# Designing a nanobody against a phage glutaredoxin domain

The target is a glutaredoxin domain-containing protein from unclassified Caudoviricetes: MIEVYTSPSCPKCAAIKMYLDAQKVNYLEKSVTVEKFMGELVAQNILTVPVVKYGDKICTGFNKKFLDGVIQDVRCNKNN

The starting nanobody, numbered sequentially rather than by an antibody scheme: EVQLVESGGGLVQAGGSLRLSCVASGIDISLDSMAWYRQPPGNERDWVATILDNYLNYADSVKGRFTVSRDNAKNTLYLQMNSLEPEDTATYYCWDIDNDIWGQGTLVTVSS

Predicted complex (target, then binder):
Amino acid sequence: MIEVYTSPSCPKCAAIKMYLDAQKVNYLEKSVTVEKFMGELVAQNILTVPVVKYGDKICTGFNKKFLDGVIQDVRCNKNN
Amino acid sequence: EVQLVESGGGLVQAGGSLRLSCVASGIDISLDSMAWYRQPPGNERDWVATILDNYLNYADSVKGRFTVSRDNAKNTLYLQMNSLEPEDTATYYCWDIDNDIWGQGTLVTVSS
């Protein structure tokens, strides 16, 4: 499952969600307004959003090449 | 030097139309994911529209009134704004999402 860490009023976060929606790929949004999700990022020494995570793959910011790669992995695996 | 320059803003009566241009220099934006944002006076920057490859998405408040297009020969992104309302008054910004570059903005004032 693709995981997207977001915050309110975040243009890059919105862009990632729009791209994943356009590609018709499921993802779990993890807003950092929820303390647990903020804690997950801090534990990884990540102090910024957006963060996109799929398994052991992780990227900060909007990165279309990274997004295309994880989308391809999801489609090949056909996860629910 | 890489920059995006918006133009076409101005004062217009409610119900009128404006066409904004975003001309890129120093980079080729023809294949880039692009967006328009606006900042009303005294408020935060609001999303207006996004173009991702061949996918277009618009904020509900502008849907049916605004149209994004581009002219790759001119390295330019456009925002056609029709049926303008006073609530559309804002500084409009062009954003190259892939390169994370914002323009300086162009002011649109819609009078009632």
């Amino acid at each position: 499952m693709i995981e997207v860490y977001t915050s309110p009023s975040c243009p890059k976060c919105a862009a990632i969600k729009m791209y994943l929606d356009a590609q018709k790929v499921n993802y779990l949004e993890k807003s950092v307004t929820v303390e647990k999700f903020m804690g997950e990022l801090v534990a990884q020494n990540i102090l910024t959003v957006p963060v996109v995570k799929y398994g052991d793959k992780i990227c900060t910011g909007f990165n279309k090449k990274f997004l295309d790669g994880v989308i391809q992995d999801v489609r090949c695996n056909k996860n629910n | 030097e890489v920059q995006l320059v918006e133009s076409g803003g101005g004062l217009v009566q409610a119900g009128g139309s404006l066409r904004l241009s975003c001309v890129a220099s120093g980079i080729d934006i023809s294949l880039d994911s692009m967006a328009w944002y606006r900042q009303p006076p005294g408020n935060e920057r609001d999303w207006v529209a996004t173009i991702l490859d061949n996918y277009l998405n618009y904020a509900d408040s502008v849907k049916g009134r605004f149209t994004v297009s581009r002219d790759n020969a001119k390295n330019t992104l456009y925002l056609q704004m029709n049926s303008l309302e006073p609530e559309d008054t804002a500084t409009y910004y062009c954003w190259d999402i892939d390169n994370d570059i914002w323009g300086q903005g162009t002011l649109v004032t819609v009078s009632s």

All structures and effects on binding here are a prediction model's estimates, not measurements.

## L52I and D98E

Does the variant with L52->I and D98->E bind more tightly or more loosely? Far more tightly, the prediction says. In the binder's CDR2, L52 touches target M18 and Y19, whereas I52 meets Y19, F62 and K64. In CDR3, the longer E98 rests against target F62, which D98 only grazes, and binder S33 also gains contact with F62. A better fit around that aromatic ring seems likely, though neither substitution is isolated. This becomes the working design.

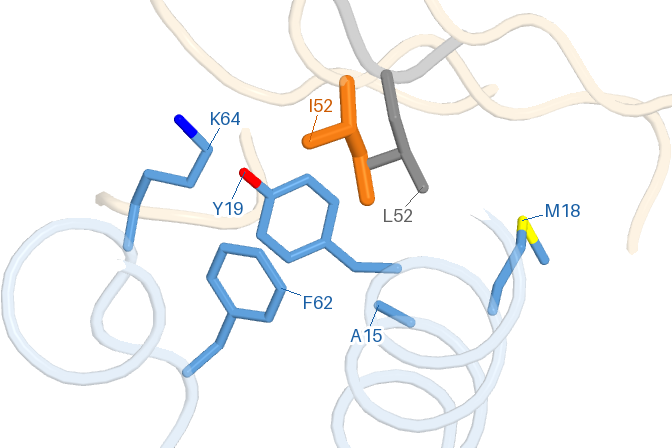
L52->I near target M18, Y19, F62 and K64, with the old side chain gray, the new one orange and target residues blue. Throughout, dashed lines are the polar contacts of just the one model drawn; the discussion ignores those that don't recur across predictions.

## I52A and Y55D

How do I52->A and Y55->D affect the favourability of binding? It is predicted to fall sharply, with no reliable placement of the binder. Alanine shortens I52's hydrophobic reach, while aspartate removes a CDR2 ring that lies against target Y19, A22 and Q23 and hydrogen-bonds to Q23. Either loss could matter.

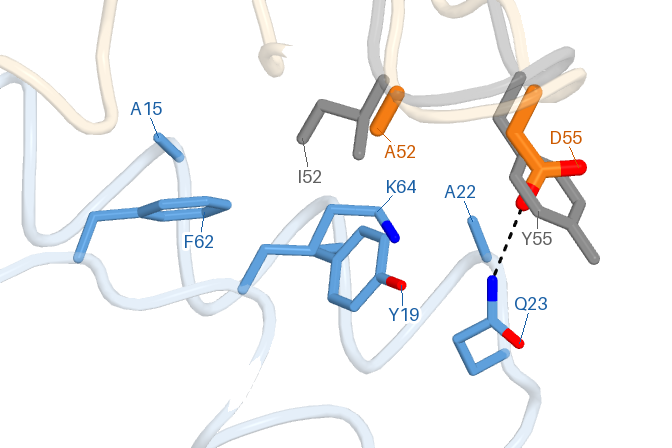
I52->A and Y55->D near target Y19, A22, Q23, F62 and K64.

## T50H

What does T50->H do to affinity? It greatly lowers predicted affinity. Threonine at this CDR2 position touches target M18, and histidine touches A15 as well. Despite the added contact, a bulky polar ring probably fits poorly against this nonpolar stretch of helix.

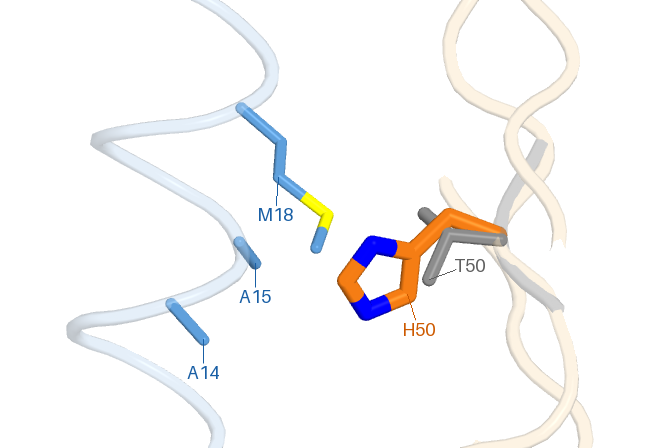
T50->H near target A15 and M18.

## T50F, E98I and D100Y

Is binding tighter or looser with T50->F, E98->I and D100->Y? It is expected to be far looser, and the model cannot settle on a complex. Position 50 again takes a ring, and CDR3 loses two acids, including D100's salt bridge to target K12. The blame cannot be divided.

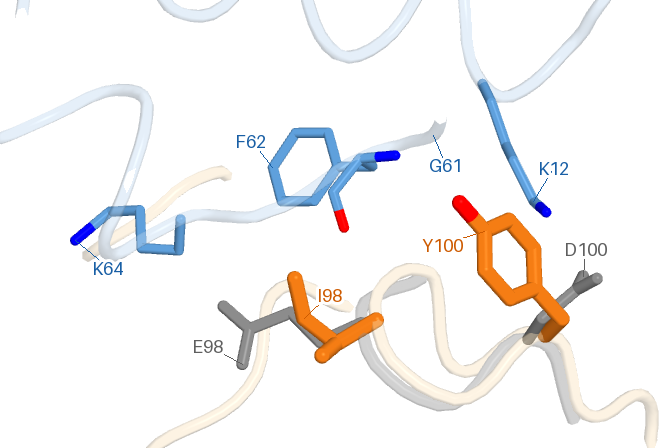
E98->I and D100->Y near target K12, F62 and K64, with the variant laid onto the earlier pose.

## N57R

Does N57->R make binding more favourable? Yes, computed favourability rises. Both side chains at this CDR2 position touch target M18. Arginine's longer aliphatic stem may cover the methionine better, though no new partner appears. R57 joins the working design.

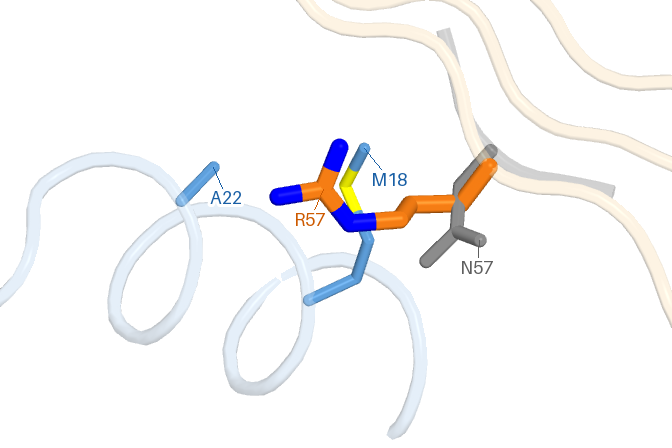
N57->R near target M18 and A22.

## I29V

What happens to affinity with I29->V? It drops in the prediction. Neither side chain at this CDR1 position steadily touches the target, so contacts do not explain the loss. The missing methyl group may help support the loop.

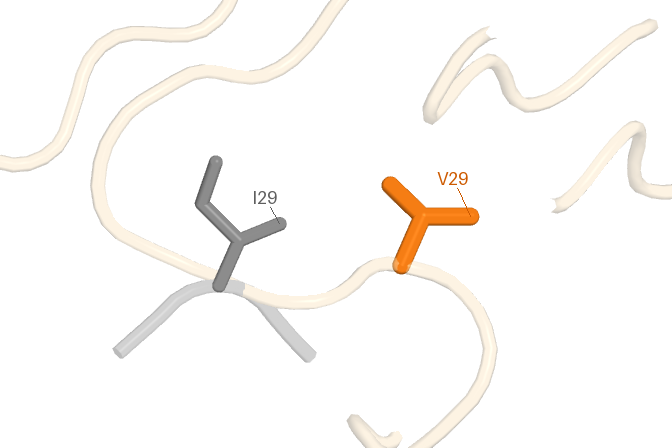
I29->V, with the old binder laid onto the new pose and no target residue close enough to draw.

## S33L

Does S33->L tighten or loosen binding? The model has it loosening greatly. In CDR1, S33 touches only target F62, while leucine reaches Y19, F62 and K64. Meanwhile, binder I52 loses F62 and K64, and binder D53 loses its salt bridge to K64. Leucine seems to take space its neighbours already use well.

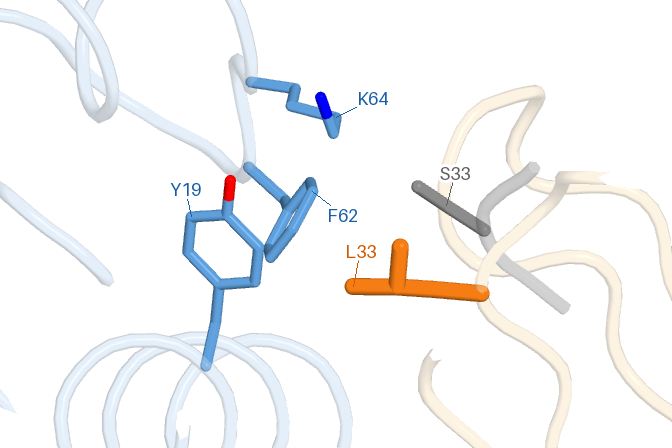
S33->L near target Y19, F62 and K64.

## I52A, Y55F and L56F

How favourable is binding after I52->A, Y55->F and L56->F? Far less so, by prediction, and the binder's placement is uncertain. Position 55 keeps its ring, and binder L56 has no steady target contact to lose. That makes the shortened I52 a suspect, without isolating it.

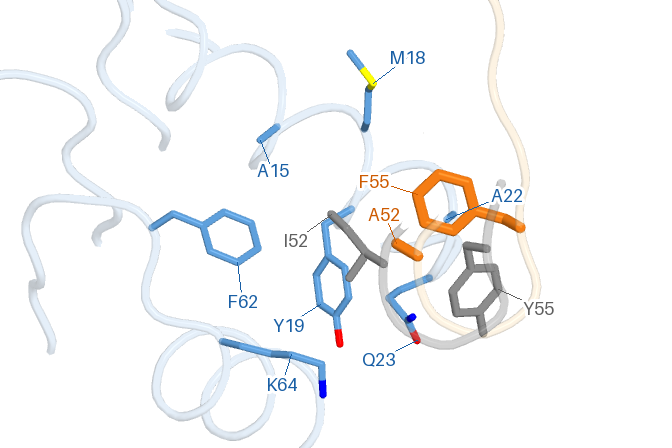
I52->A and Y55->F near target Y19, A22, Q23, F62 and K64.

## L56N and E98Y

What do L56->N and E98->Y do to affinity? Predicted affinity plunges, and no trustworthy complex emerges. In the working design, E98 hydrogen-bonds to the backbone of target K64, which a bulky tyrosine may be unable to do. L56->N could also unsettle CDR2.

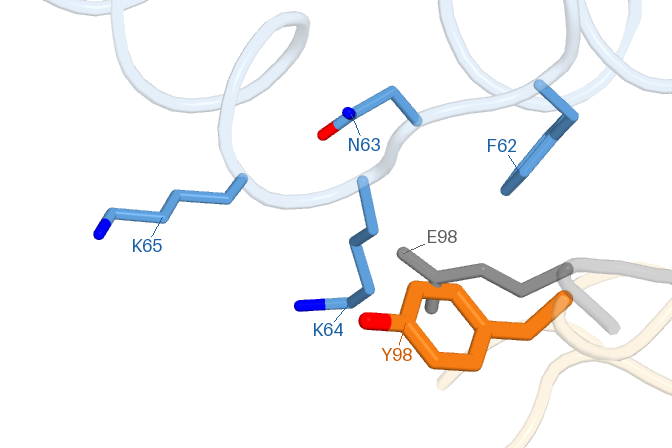
E98->Y near target F62, N63 and K64.

## I52A, Y55F and R57S

Is the hold tighter or looser with I52->A, Y55->F and R57->S? Much looser in the model, again without a dependable pose. Serine gives up the long side chain beside target M18. Every variant carrying A52 has fared this way, but each also changes Y55.

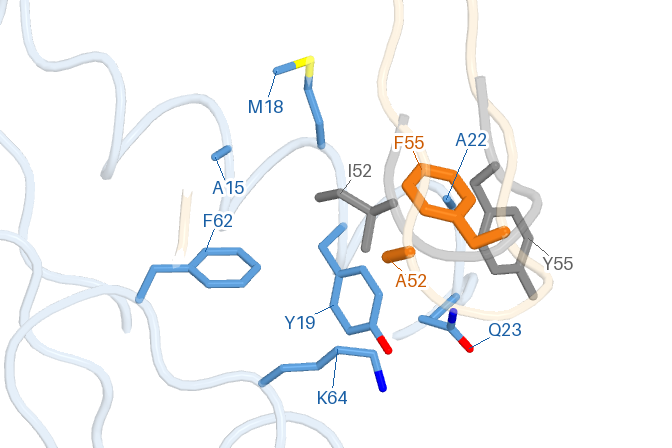
I52->A and Y55->F near target M18, Y19, A22, F62 and K64.

## D32E

How does D32->E affect favourability? The computed value is about the same. This CDR1 position keeps its charge and still has no steady target contact. Binder E98 gains contact with target N63, to no clear benefit, and the working design keeps D32.

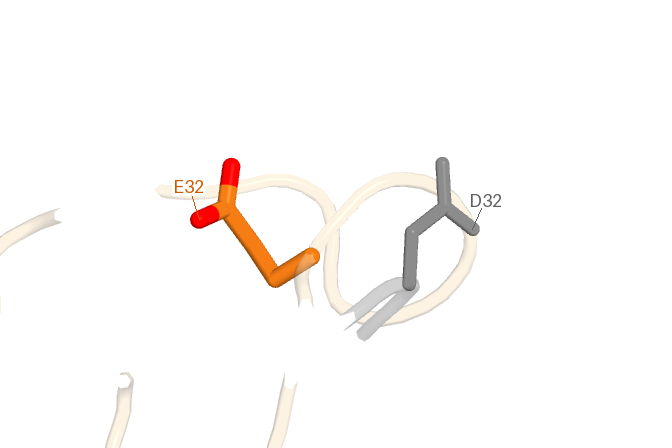
D32->E, with no target residue close enough to draw.

## S33A, Y55F and D100A

Where does affinity go with S33->A, Y55->F and D100->A? Far down, the model predicts. A33 and F55 keep their predecessors' partners, but A100 forms no salt bridge and only brushes target K12. Binder Y37 also leaves target P11. The lost charge pair is a plausible cause, though two hydroxyls disappear with it.

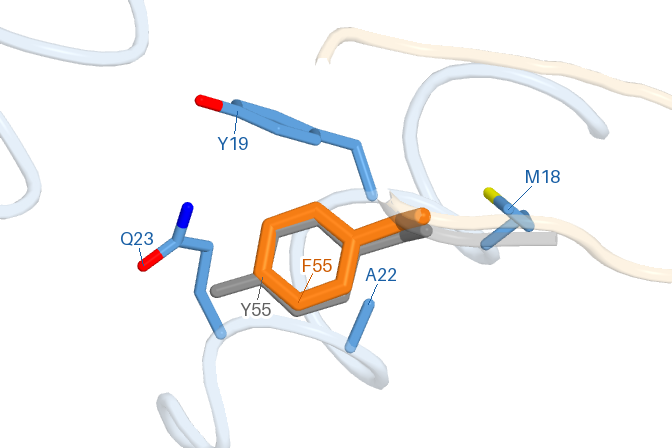
Y55->F near target Y19, A22 and Q23.

## D53N, Y55W and E98F

Do D53->N, Y55->W and E98->F tighten or loosen binding? They are predicted to loosen it greatly, and the pose shifts. Neutral N53 loses the salt bridge to target K64, and W55 moves to target M18, D21 and A22. F98 trades the backbone hydrogen bond for contact with target Y19, F62 and K64, while binder S33 and I52 lose F62. The larger rings apparently cannot replace the earlier fit.

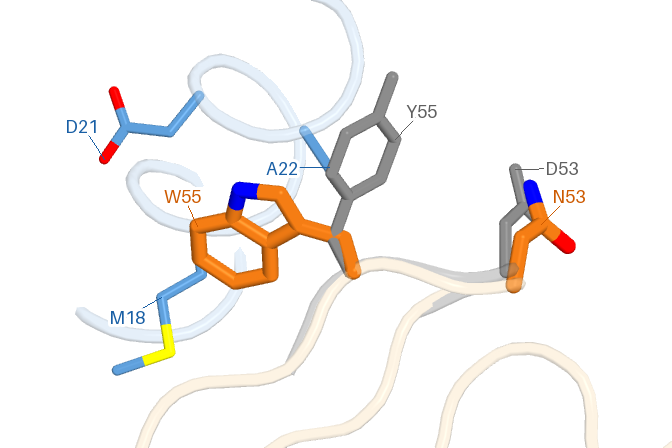
Y55->W and D53->N near target M18, D21 and A22, with the old binder laid onto the new pose.

## D32E, N54E and N99L

How does favourability respond to D32->E, N54->E and N99->L? It goes up in the prediction. None of these loop positions steadily touches the target, before or after. Binder E98 gains target N63, and D100 loses its close fit against target K12 but keeps the salt bridge. D32->E alone gives that N63 contact without improvement, so the gain probably needs one or both of the others, for reasons the contacts do not reveal. All three enter the working design.

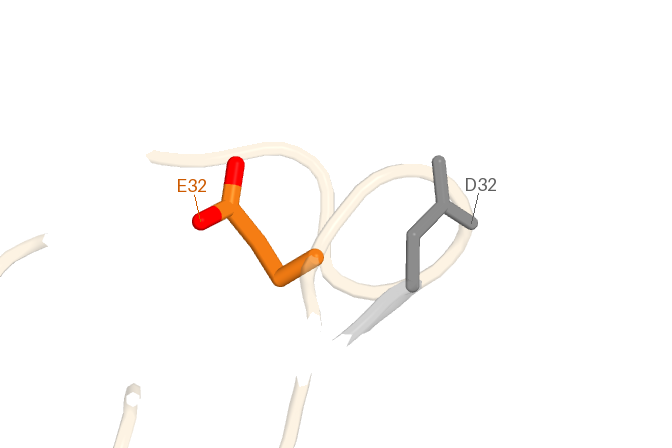
D32->E, with no target residue near enough to show.

## E98T

What does E98->T do to affinity? It cuts predicted affinity steeply. Glutamate lies along target F62 and N63 and hydrogen-bonds to the K64 backbone, whereas threonine only skims F62. It is presumably too short to span the gap.

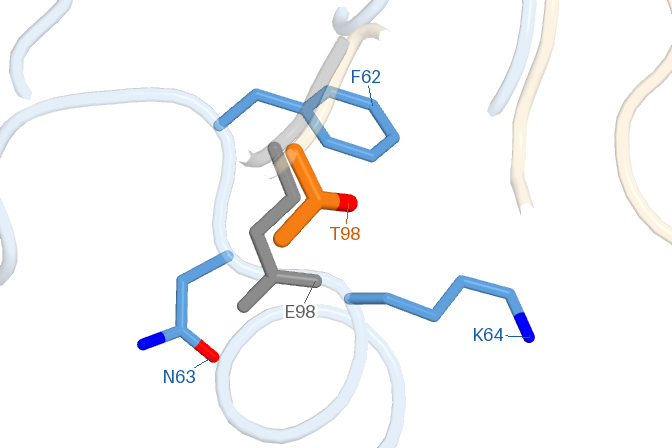
E98->T near target F62, N63 and K64.

## Y55W and W95Y

Is binding tighter or looser with Y55->W and W95->Y? Far looser, as modelled. W55 gains target M18 but loses Y19 and Q23. In CDR3, W95 covers target P11 and K12, while the smaller tyrosine keeps only P11. Binder T50 also leaves M18, and D53 loses a hydrogen bond to target Y19. Aromatic rings do not seem interchangeable here, though either swap could be responsible.

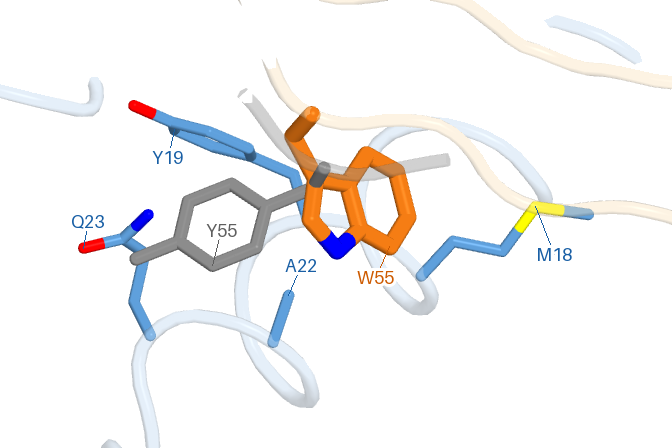
Y55->W near target M18, Y19, A22 and Q23.

## S33V and E98Q

How do S33->V and E98->Q change favourability? It is computed to drop a long way. V33 adds contact with target K64. Q98 keeps target F62 and the backbone hydrogen bond but loses N63, and D53's hydrogen bond to Y19 goes too. Crowding at 33, the missing charge near K64, or both could explain it.

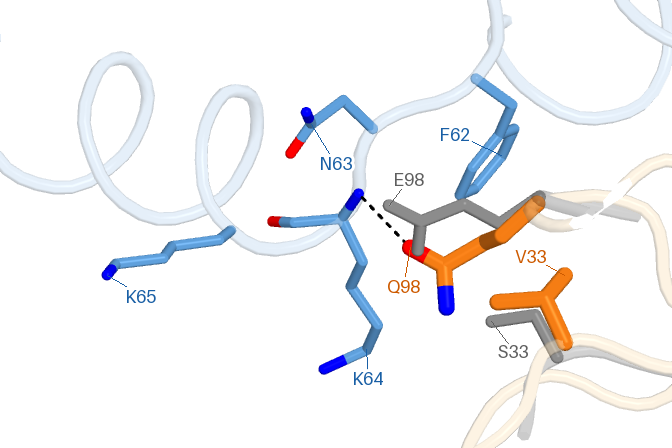
E98->Q and S33->V near target F62, N63 and K64.

## W95S

What becomes of affinity with W95->S? Expected affinity falls heavily. Serine makes no steady target contact where tryptophan covers P11 and K12, and binder D100 loses its salt bridge to K12. The broad ring probably both buries this surface and helps position the charge pair.

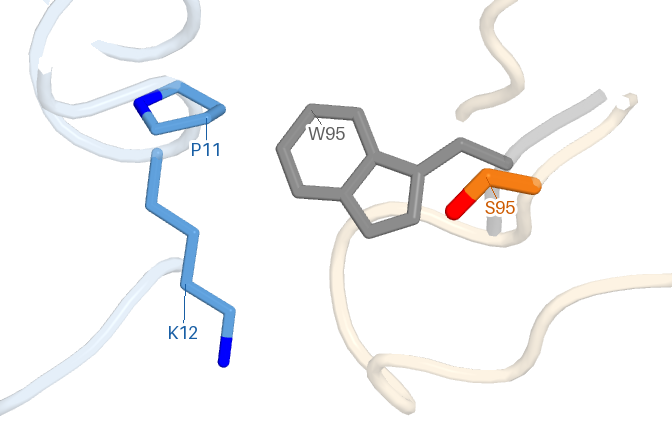
W95->S near target P11 and K12.

## What this target wants

The best design carries D32->E, L52->I, N54->E, N57->R, D98->E and N99->L. It has a confidently modelled interface and is predicted to bind far better than the start.

Its sequence is: EVQLVESGGGLVQAGGSLRLSCVASGIDISLESMAWYRQPPGNERDWVATIIDEYLRYADSVKGRFTVSRDNAKNTLYLQMNSLEPEDTATYYCWDIELDIWGQGTLVTVSS

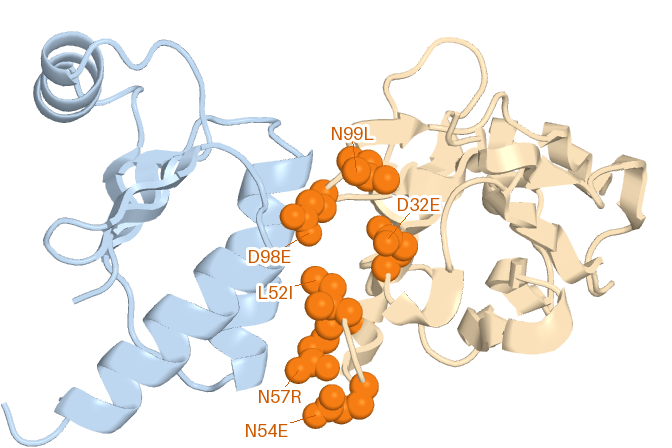
The final complex, with the target pale blue, the binder pale orange and side chains that differ from the start as orange spheres.

The predictions favor closely fitted hydrophobic contacts flanked by acids. Binder I52 sits against target Y19, F62 and K64, with a small S33 and a hydrophobic I97 also meeting F62. Along the target helix, binder Y37 and the large W95 cover P11, compact T50 and long R57 meet M18, and Y55 spans Y19, A22 and Q23.

Among the binder's acids, D100 pairs with target K12 and D53 with K64, although D53 also lies near the like-charged target D68. Position 98 appears to want glutamate's reach to the K64 backbone, and possibly its charge.

The predictions argue against added bulk at binder positions 33 and 50, and against shortening 29, 95 or 98. Shrinking I52, replacing Y55 and neutralising D53 or D100 also look risky, though these appear only alongside other substitutions. Extra contacts may not help if they displace a neighbour that already fits.